# Fitting a nanobody to a charged helical surface

How does a binder cover a surface where oily side chains sit among charged ones? This site, on a DNA-binding response regulator from Bacillaceae, mixes leucine, isoleucine and valine with glutamate and lysine. Burying the first group releases water, while burying the second costs energy unless polar partners are supplied.

Target sequence: MKVTSLEKEIIELIAHEVPNKEIAKILCYSQRNIEHQISKLFYKFGVQTRVGLIIATISMGLLDLSKIKKVI

Starting nanobody: EVQLVESGGGLVQPGGSLRLSCAASGSTGRYLFMAWYRQAPGKGRELVAGILDSGRERYADSVKGRFTISRDNAKNTLYLQMNSLRPEDTAVYYCAFLIESGSSGSFRTYWGQGTLVTVSS

Backbone model:
Amino acid sequence: MKVTSLEKEIIELIAHEVPNKEIAKILCYSQRNIEHQISKLFYKFGVQTRVGLIIATISMGLLDLSKIKKVI
Amino acid sequence: EVQLVESGGGLVQPGGSLRLSCAASGSTGRYLFMAWYRQAPGKGRELVAGILDSGRERYADSVKGRFTISRDNAKNTLYLQMNSLRPEDTAVYYCAFLIESGSSGSFRTYWGQGTLVTVSS
């Protein structure tokens, strides 16, 4: 499975719980484009939700939890 | 309250180099994404290079291999090393930081005022 550099950025920002609106702002895309990219990621990973996407990407080693959020 | 200050712009000949700096002050949040953008006259703003909290970098195709993004987390400063500059790189360059404030995910994007880079003989 091939994941683009942009897709990896989106996944990482989702893992930080960043809303789509803010992802769109910082990446210089429309919110509609970001929503489309996320829908394509759901299809690519066979998941239905942002939580499902994060679980799948951790399981595959694409996302390193130690770099995403500190323990509360 | 967060203030971003760019520096390092100027006039340079084609083939030359510049190093841009962007220093952040006024916040202790987590810097989730730090990026450089540029806007040429009559054009839209485009992302030039970005770096995620994890250290993952992305570059626009037009600058790949010529520009290098880097950061100094101790100084809350973002850098852009621009080599092999071309007239097409002429633009106002902006930095932006996506910051998560506090412990519970208040997210804001902050922008610098911009620094002009002119590449001309």
């Amino acid at each position: 499975m091939k994941v683009t550099s942009l897709e990896k950025e989106i996944i990482e920002l989702i893992a930080h719980e960043v809303p789509n609106k803010e992802i769109a702002k910082i990446l210089c895309y429309s919110q509609r484009n970001i929503e489309h990219q996320i829908s394509k990621l759901f299809y690519k990973f066979g998941v239905q939700t942002r939580v499902g996407l994060i679980i799948a990407t951790i399981s595959m080693g694409l996302l390193d939890l130690s770099k995403i959020k500190k323990v509360i | 309250e967060v203030q971003l200050v760019e520096s390092g712009g100027g006039l340079v000949q084609p083939g030359g180099s510049l190093r841009l700096s962007c220093a952040a002050s006024g916040s202790t949040g987590r810097y989730l994404f730090m990026a450089w953008y540029r806007q040429a006259p009559g054009k839209g703003r485009e992302l030039v290079a970005g770096i995620l909290d994890s250290g993952r970098e992305r570059y626009a195709d037009s600058v790949k291999g010529r520009f290098t993004i880097s950061r100094d987390n101790a100084k809350n400063t973002l850098y852009l090393q621009m080599n092999s500059l071309r007239p097409e790189d002429t633009a106002v360059y902006y930095c932006a930081f996506l910051i998560e404030s506090g412990s519970s995910g208040s997210f804001r994007t902050y922008w610098g005022q911009g620094t002009l880079v002119t590449v001309s003989s």

All structures and outcomes here are inferred from computer predictions, not measured. Numbering runs sequentially along each chain, without an antibody scheme. Every substitution is made in the binder's parent sequence, the best design so far, which changes only when a variant improves on it.

## The aromatic contacts and the acidic helix

Phe33 rests on target Glu9, Ile26 and Leu27, and Phe107 on target Glu17, Val18 and Pro19. Would phenylalanine 33 to leucine with phenylalanine 107 to aspartate tighten or loosen the predicted grip? Loosen it greatly. No reliable pose emerges, perhaps because two broad packing surfaces shrink at once.

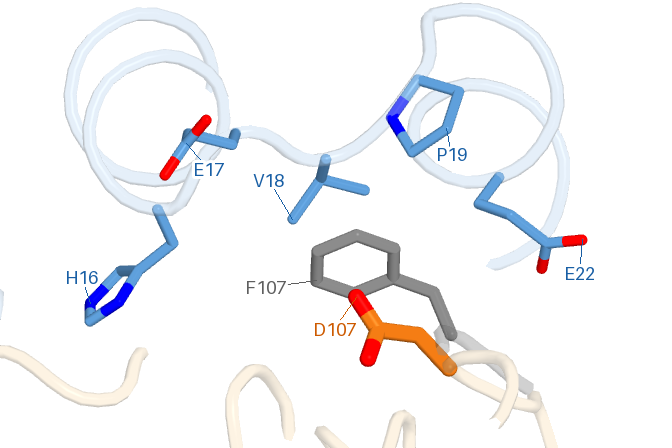
Phenylalanine 107 to aspartate, overlaid on the parent's pose, with the old side chain gray, the new one orange and target residues, including Val18 and Pro19, blue. Each close-up shows one of several predicted models, with close polar atoms joined by dashes; the text counts only contacts that most of the models share.

Ser54 and Arg56 bond to target Glu12, and Arg58 pairs with target Glu9. Do serine 54 to threonine, arginine 56 to lysine and arginine 58 to asparagine improve binding? No, predicted binding declines sharply. The binder's placement becomes uncertain, possibly through poorer pairing with those glutamates.

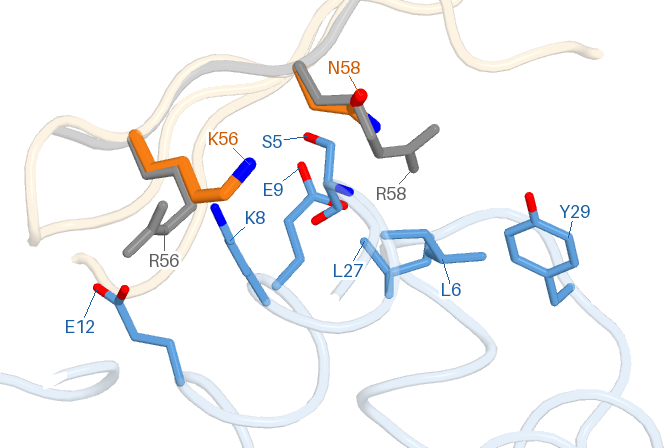
Arginine 58 to asparagine and arginine 56 to lysine, overlaid on the parent's pose near target Glu9 and Glu12.

Asp53 grazes target Glu12, Ser54 hydrogen-bonds to it, and Thr109 hydrogen-bonds to target Glu22. Suppose we change aspartate 53 to serine, serine 54 to aspartate and threonine 109 to aspartate: is the binder poorer? Yes, it is predicted to be much poorer. No dependable pose results; the new carboxylates may repel the glutamates.

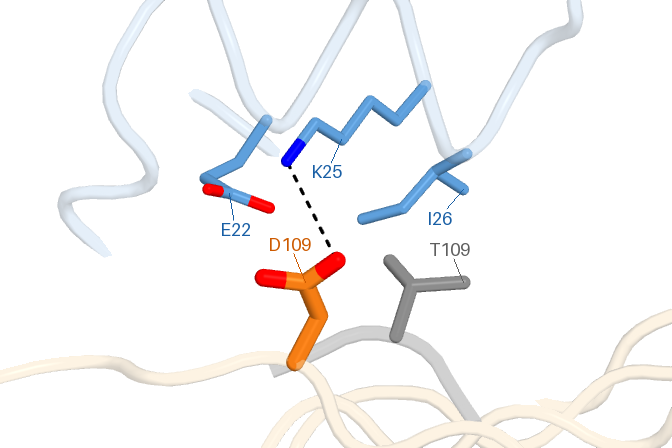
Threonine 109 to aspartate, beside target Glu22, Lys25 and Ile26.

Phe33 lies against target Glu9, while Arg56 pairs with target Glu12 but sits near the like charge of target Lys8. Would you keep or drop phenylalanine 33 to tyrosine with arginine 56 to phenylalanine? Keep it: predicted binding improves greatly, and this becomes the parent sequence. Tyr33 retains the ring's packing and adds a hydrogen bond to Glu9, while Phe56 covers target Ser5, Lys8 and Glu9. The new bond and the relief of repulsion may both contribute.

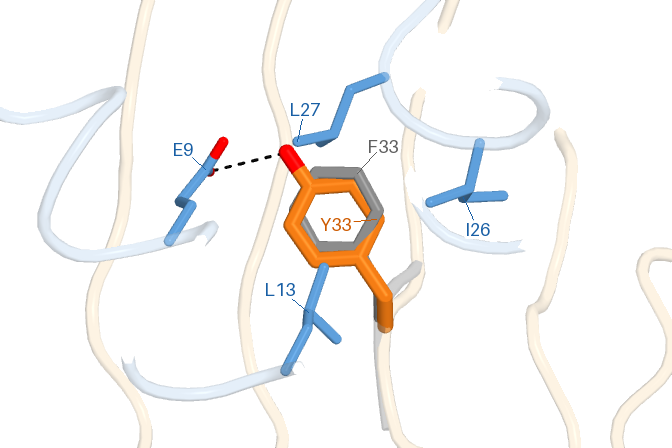
Phenylalanine 33 to tyrosine, among target Glu9, Leu13, Ile26 and Leu27.

Ser54 bonds to target Glu12, and Phe56 leans on target Lys8. Does serine 54 to tyrosine with phenylalanine 56 to aspartate gain or lose affinity? It loses much of its predicted affinity. Tyr54 bonds to the backbone of target Lys67, and Asp56 pairs with Lys8 but approaches Glu12. That glutamate trades a hydrogen bond for a like charge, a plausible cost.

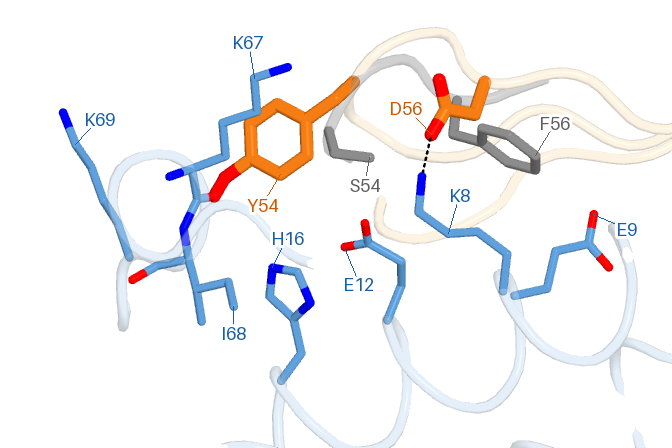
Phenylalanine 56 to aspartate and serine 54 to tyrosine, near target Lys8, Glu12 and Lys67.

## Around the target loop after His16

Ser54 bonds to target Glu12, Glu100 pairs with target Lys69, and Phe107 covers the target loop. Are serine 54 to alanine, glutamate 100 to leucine and phenylalanine 107 to glycine together tighter, looser or the same? Looser, as modelled. Leu100 reaches target His16, but Ala54 only brushes Glu12 and Gly107 makes no lasting contact, so the losses probably outweigh the gain.

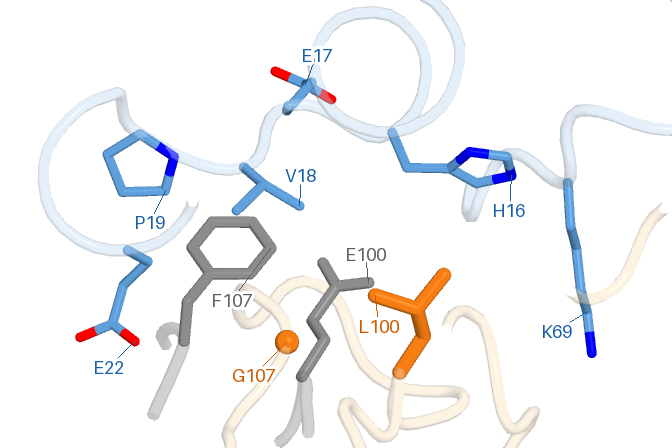
Phenylalanine 107 to glycine and glutamate 100 to leucine, near target His16, Val18, Pro19 and Lys69.

Arg30 touches target Lys69 and lies near target Lys70; Phe107 rests on the target loop. Would arginine 30 to phenylalanine with phenylalanine 107 to tryptophan tighten or loosen the predicted grip? Tighten it, and both are carried forward. Phe30 lies on target His16 and Lys69, while Trp107 covers target Val18 and Pro19 and hydrogen-bonds to the His16 backbone. Reduced repulsion and the indole's added bond could each help.

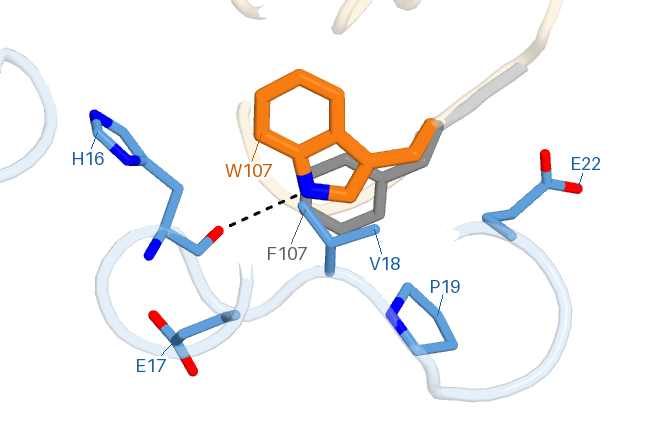
Phenylalanine 107 to tryptophan, beside target His16, Val18 and Pro19.

## The centre of the interface

Arg58 lies along target Ser5 and Leu6 and pairs with Glu9, Leu98 touches target Val18 and Ile26, and Gly105 has no steady partner. Do arginine 58 to proline, leucine 98 to alanine and glycine 105 to aspartate improve binding? No, computed binding falls steeply. Pro58 still touches Glu9, Ala98 hardly reaches Ile26, and Asp105 stays free. The lost salt bridge and thinner packing are likely causes.

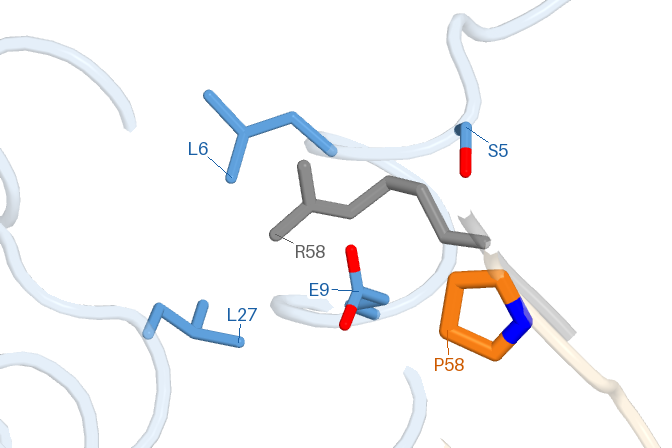
Arginine 58 to proline, near target Ser5, Leu6 and Glu9.

Leu52 contacts target Glu9, Glu12 and Leu13, and Phe56 target Ser5, Lys8 and Glu9. Suppose we change leucine 52 to lysine and phenylalanine 56 to glutamine: is the binder poorer? Yes, far poorer in the prediction. Lys52 forms salt bridges to both glutamates, but Gln56 makes only glancing contact, and binder Tyr33 and Tyr37 lose some packing. Charge pairing apparently cannot replace a close fit here.

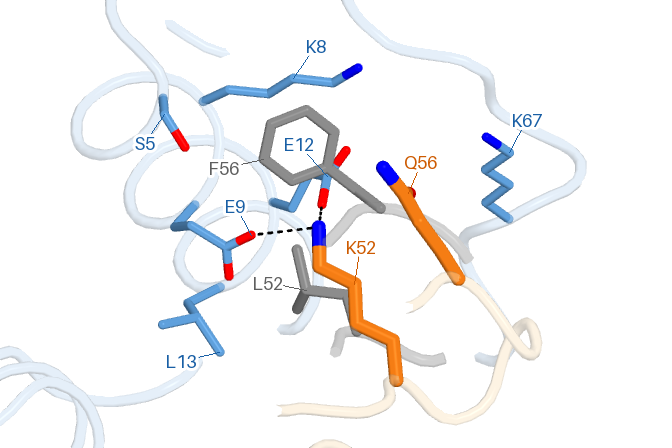
Leucine 52 to lysine and phenylalanine 56 to glutamine, near target Glu9, Glu12 and Leu13.

Gly50 skims target Glu9, Leu98 sits on target Val18 and Ile26, and Ser104 has no stable contact. Would you keep or drop glycine 50 to glutamine with leucine 98 to asparagine and serine 104 to glycine? Drop it; predicted binding suffers badly. Without a trustworthy pose, crowding at 50 and polarity at 98 are only possible explanations.

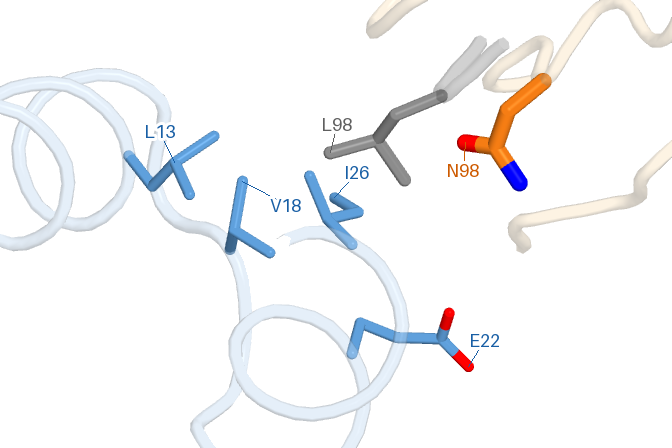
Leucine 98 to asparagine, near target Leu13, Val18 and Ile26.

Leu32 touches target Leu13 and His16, and Tyr33 bonds to target Glu9. Does leucine 32 to isoleucine with tyrosine 33 to tryptophan gain or lose affinity? It loses predicted affinity. Both keep their packing partners, but Trp33 lacks the hydrogen bond and binder Arg58 leaves target Ser5 and Leu6, which may explain the decline.

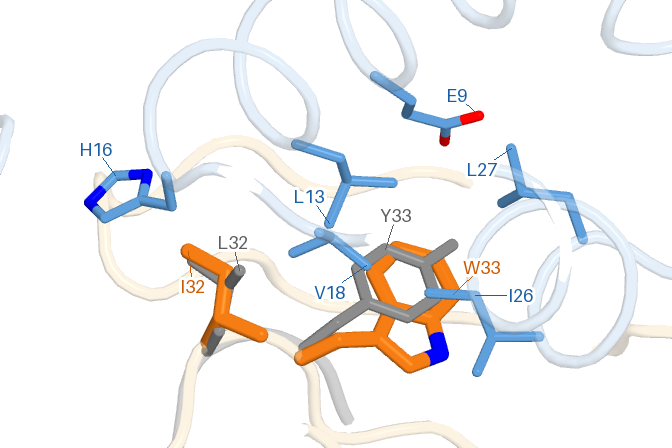
Tyrosine 33 to tryptophan and leucine 32 to isoleucine, near target Glu9, Leu13 and His16.

## The rim and its neighbours

Gly55 has no steady partner, while Thr109 bonds to target Glu22 and touches Lys25 and Ile26. What is the verdict on glycine 55 to aspartate with threonine 109 to valine: tighter, looser or the same? About the same, as computed. Asp55 stays free and the similarly shaped Val109 keeps the packing, suggesting that the hydrogen bond is dispensable.

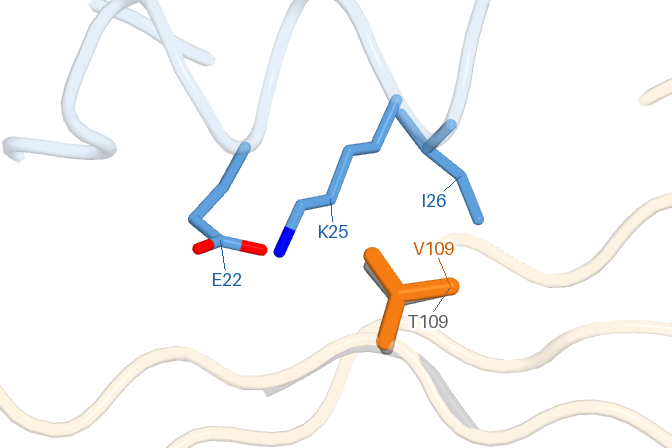
Threonine 109 to valine, beside target Glu22, Lys25 and Ile26.

Tyr31 makes no lasting contact, and Arg108 grazes target Glu22. Would tyrosine 31 to valine with arginine 108 to glycine tighten or loosen the predicted grip? Neither, likely. Both positions remain peripheral, and binder Trp107 loses its backbone hydrogen bond at no evident cost.

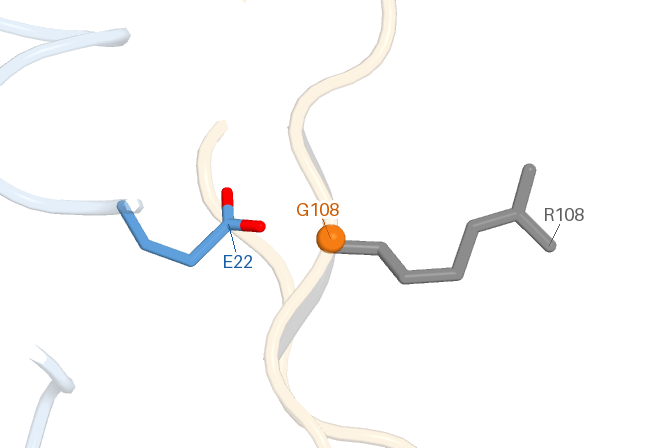
Arginine 108 to glycine, near target Glu22.

Glu100 now pairs with target Lys70, and Ser104 is unengaged. Does glutamate 100 to glutamine with serine 104 to threonine improve binding? No, predicted binding is on a par. Gln100 brushes target Val71 and Thr104 finds no partner, so the salt bridge seems to contribute little.

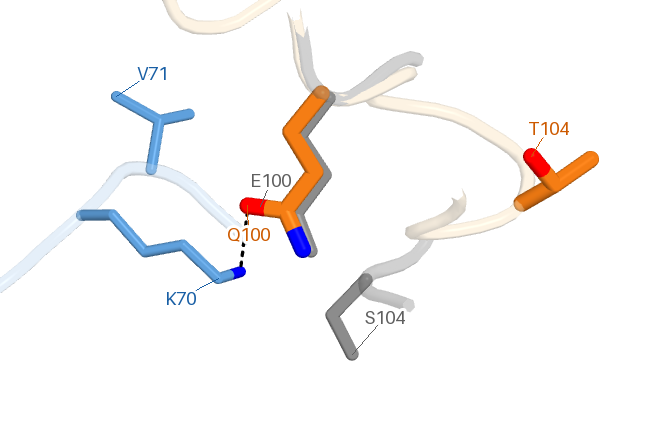
Glutamate 100 to glutamine and serine 104 to threonine, with target Lys70 and Val71.

Leu52 and Phe56 both lie on the target helix around Glu9. Suppose we change leucine 52 to methionine and phenylalanine 56 to glutamine: is the binder poorer? No, it is predicted to be about as good. Met52 keeps leucine's contacts, and Gln56 touches target Lys8. This points to lysine as the main problem in the earlier Gln56 variant.

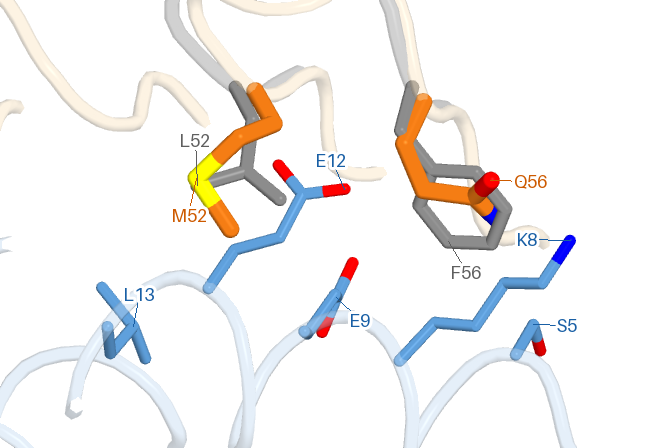
Phenylalanine 56 to glutamine and leucine 52 to methionine, near target Lys8, Glu9 and Glu12.

Glu100 pairs with target Lys70, Arg108 skims target Glu22, and Thr109 bonds to that glutamate. Would you keep or drop glutamate 100 to glutamine with arginine 108 to glycine and threonine 109 to valine? Keep it; modelled binding improves, giving a new parent sequence. Val109 rests on target Lys25 and Ile26, while the other two scarcely engage. Elsewhere, binder Tyr37 gains a bond to the backbone of target Leu27, and binder Trp111 reaches target Cys28. Each substitution has appeared in a neutral variant, and the contacts do not clearly explain their joint benefit.

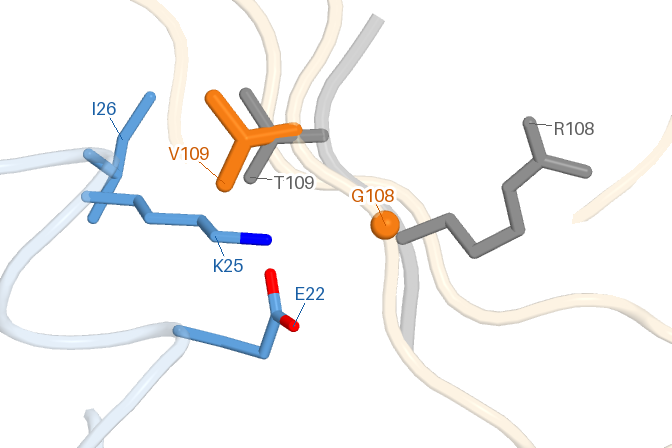
Threonine 109 to valine and arginine 108 to glycine, beside target Glu22, Lys25 and Ile26.

## The CDR1 face and its surroundings

Tyr33, Phe56 and Arg58 all contact target Glu9. Do tyrosine 33 to glutamate, phenylalanine 56 to arginine and arginine 58 to lysine gain or lose affinity? They lose heavily in predicted affinity. Arg56 and Lys58 both form salt bridges, but Glu33 sets a like charge beside Glu9 and retains little packing, probably outweighing them.

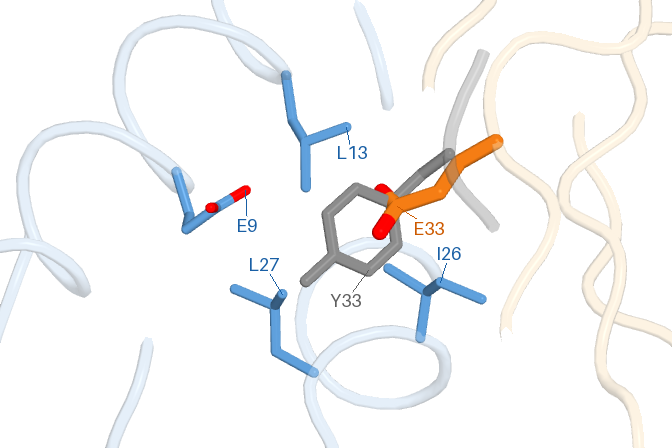
Tyrosine 33 to glutamate, among target Glu9, Ile26 and Leu27.

Leu32 meets target Leu13 and His16, and Leu98 target Val18 and Ile26. Is leucine 32 to methionine with leucine 98 to aspartate tighter, looser or the same? Much looser, by prediction. No convincing pose appears; a charge facing that oily patch is the likelier culprit.

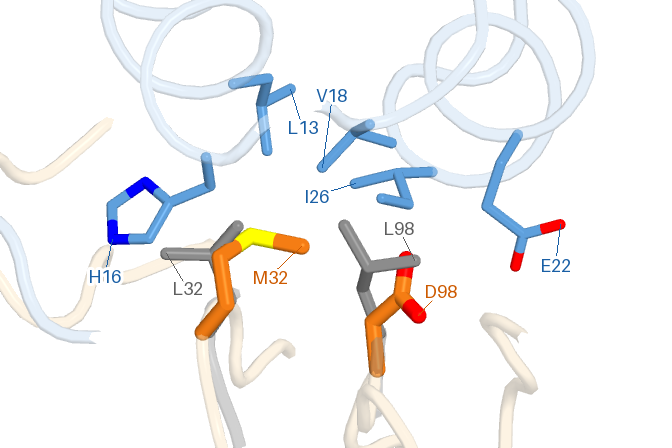
Leucine 32 to methionine and leucine 98 to aspartate, near target Leu13, His16, Val18 and Ile26.

Binder Tyr31, Met34 and Gly55 lack steady target contacts. Would tyrosine 31 to valine, methionine 34 to glutamine and glycine 55 to aspartate tighten or loosen the predicted grip? Probably neither, so the parent sequence stands. The replacements also lack partners, which presumably explains the tolerance.

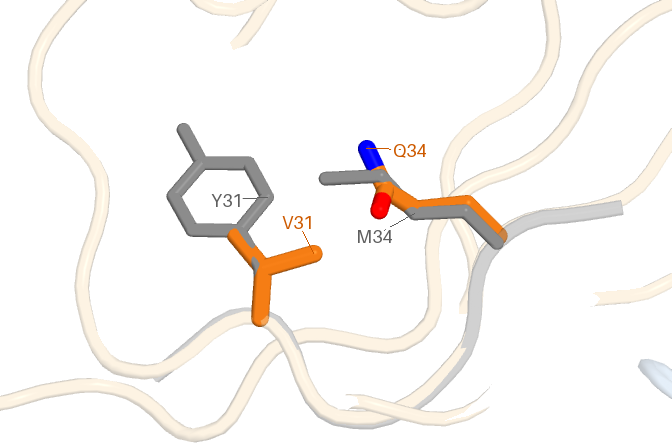
Tyrosine 31 to valine and methionine 34 to glutamine, with no target residue near enough to draw.

## The whole interface

The best design carries Phe30, Tyr33, Phe56, Gln100, Trp107, Gly108 and Val109, and is predicted to bind far better than the starting nanobody.

Final sequence: EVQLVESGGGLVQPGGSLRLSCAASGSTGFYLYMAWYRQAPGKGRELVAGILDSGFERYADSVKGRFTISRDNAKNTLYLQMNSLRPEDTAVYYCAFLIQSGSSGSWGVYWGQGTLVTVSS

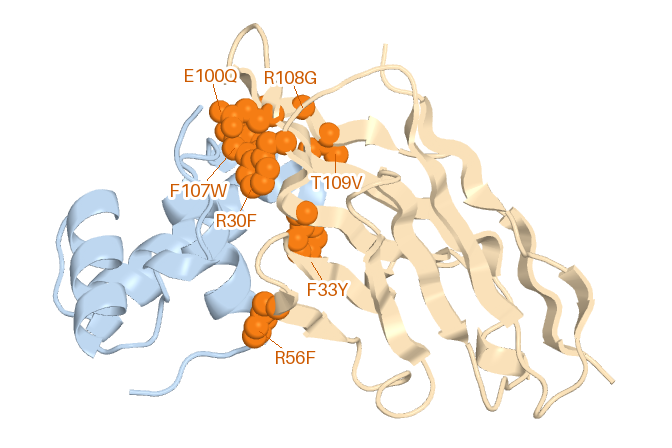
The final complex, with the target pale blue, the binder pale orange and side chains that differ from the start as orange spheres.

The predictions favor close packing with a few well-placed polar partners, although grouped substitutions leave individual credit uncertain. Against the acidic helix, they favor binder Tyr33 and Arg58 for target Glu9, binder Ser54 for target Glu12, and leucine or methionine at 52. Phenylalanine suits binder position 56, though glutamine is tolerated alongside Met52.

Around target His16, Val18 and Ile26, they favor binder aromatics at 30 and 107, leucines at 32 and 98, and valine or threonine at 109, with framework Tyr37 bonding to the target backbone. Binder positions 31, 34, 55 and 104 appear permissive. The predictions disfavor variants that put carboxylates beside the target's glutamates, place small or polar residues at 98 or 107, or trade packing at 52 for salt bridges.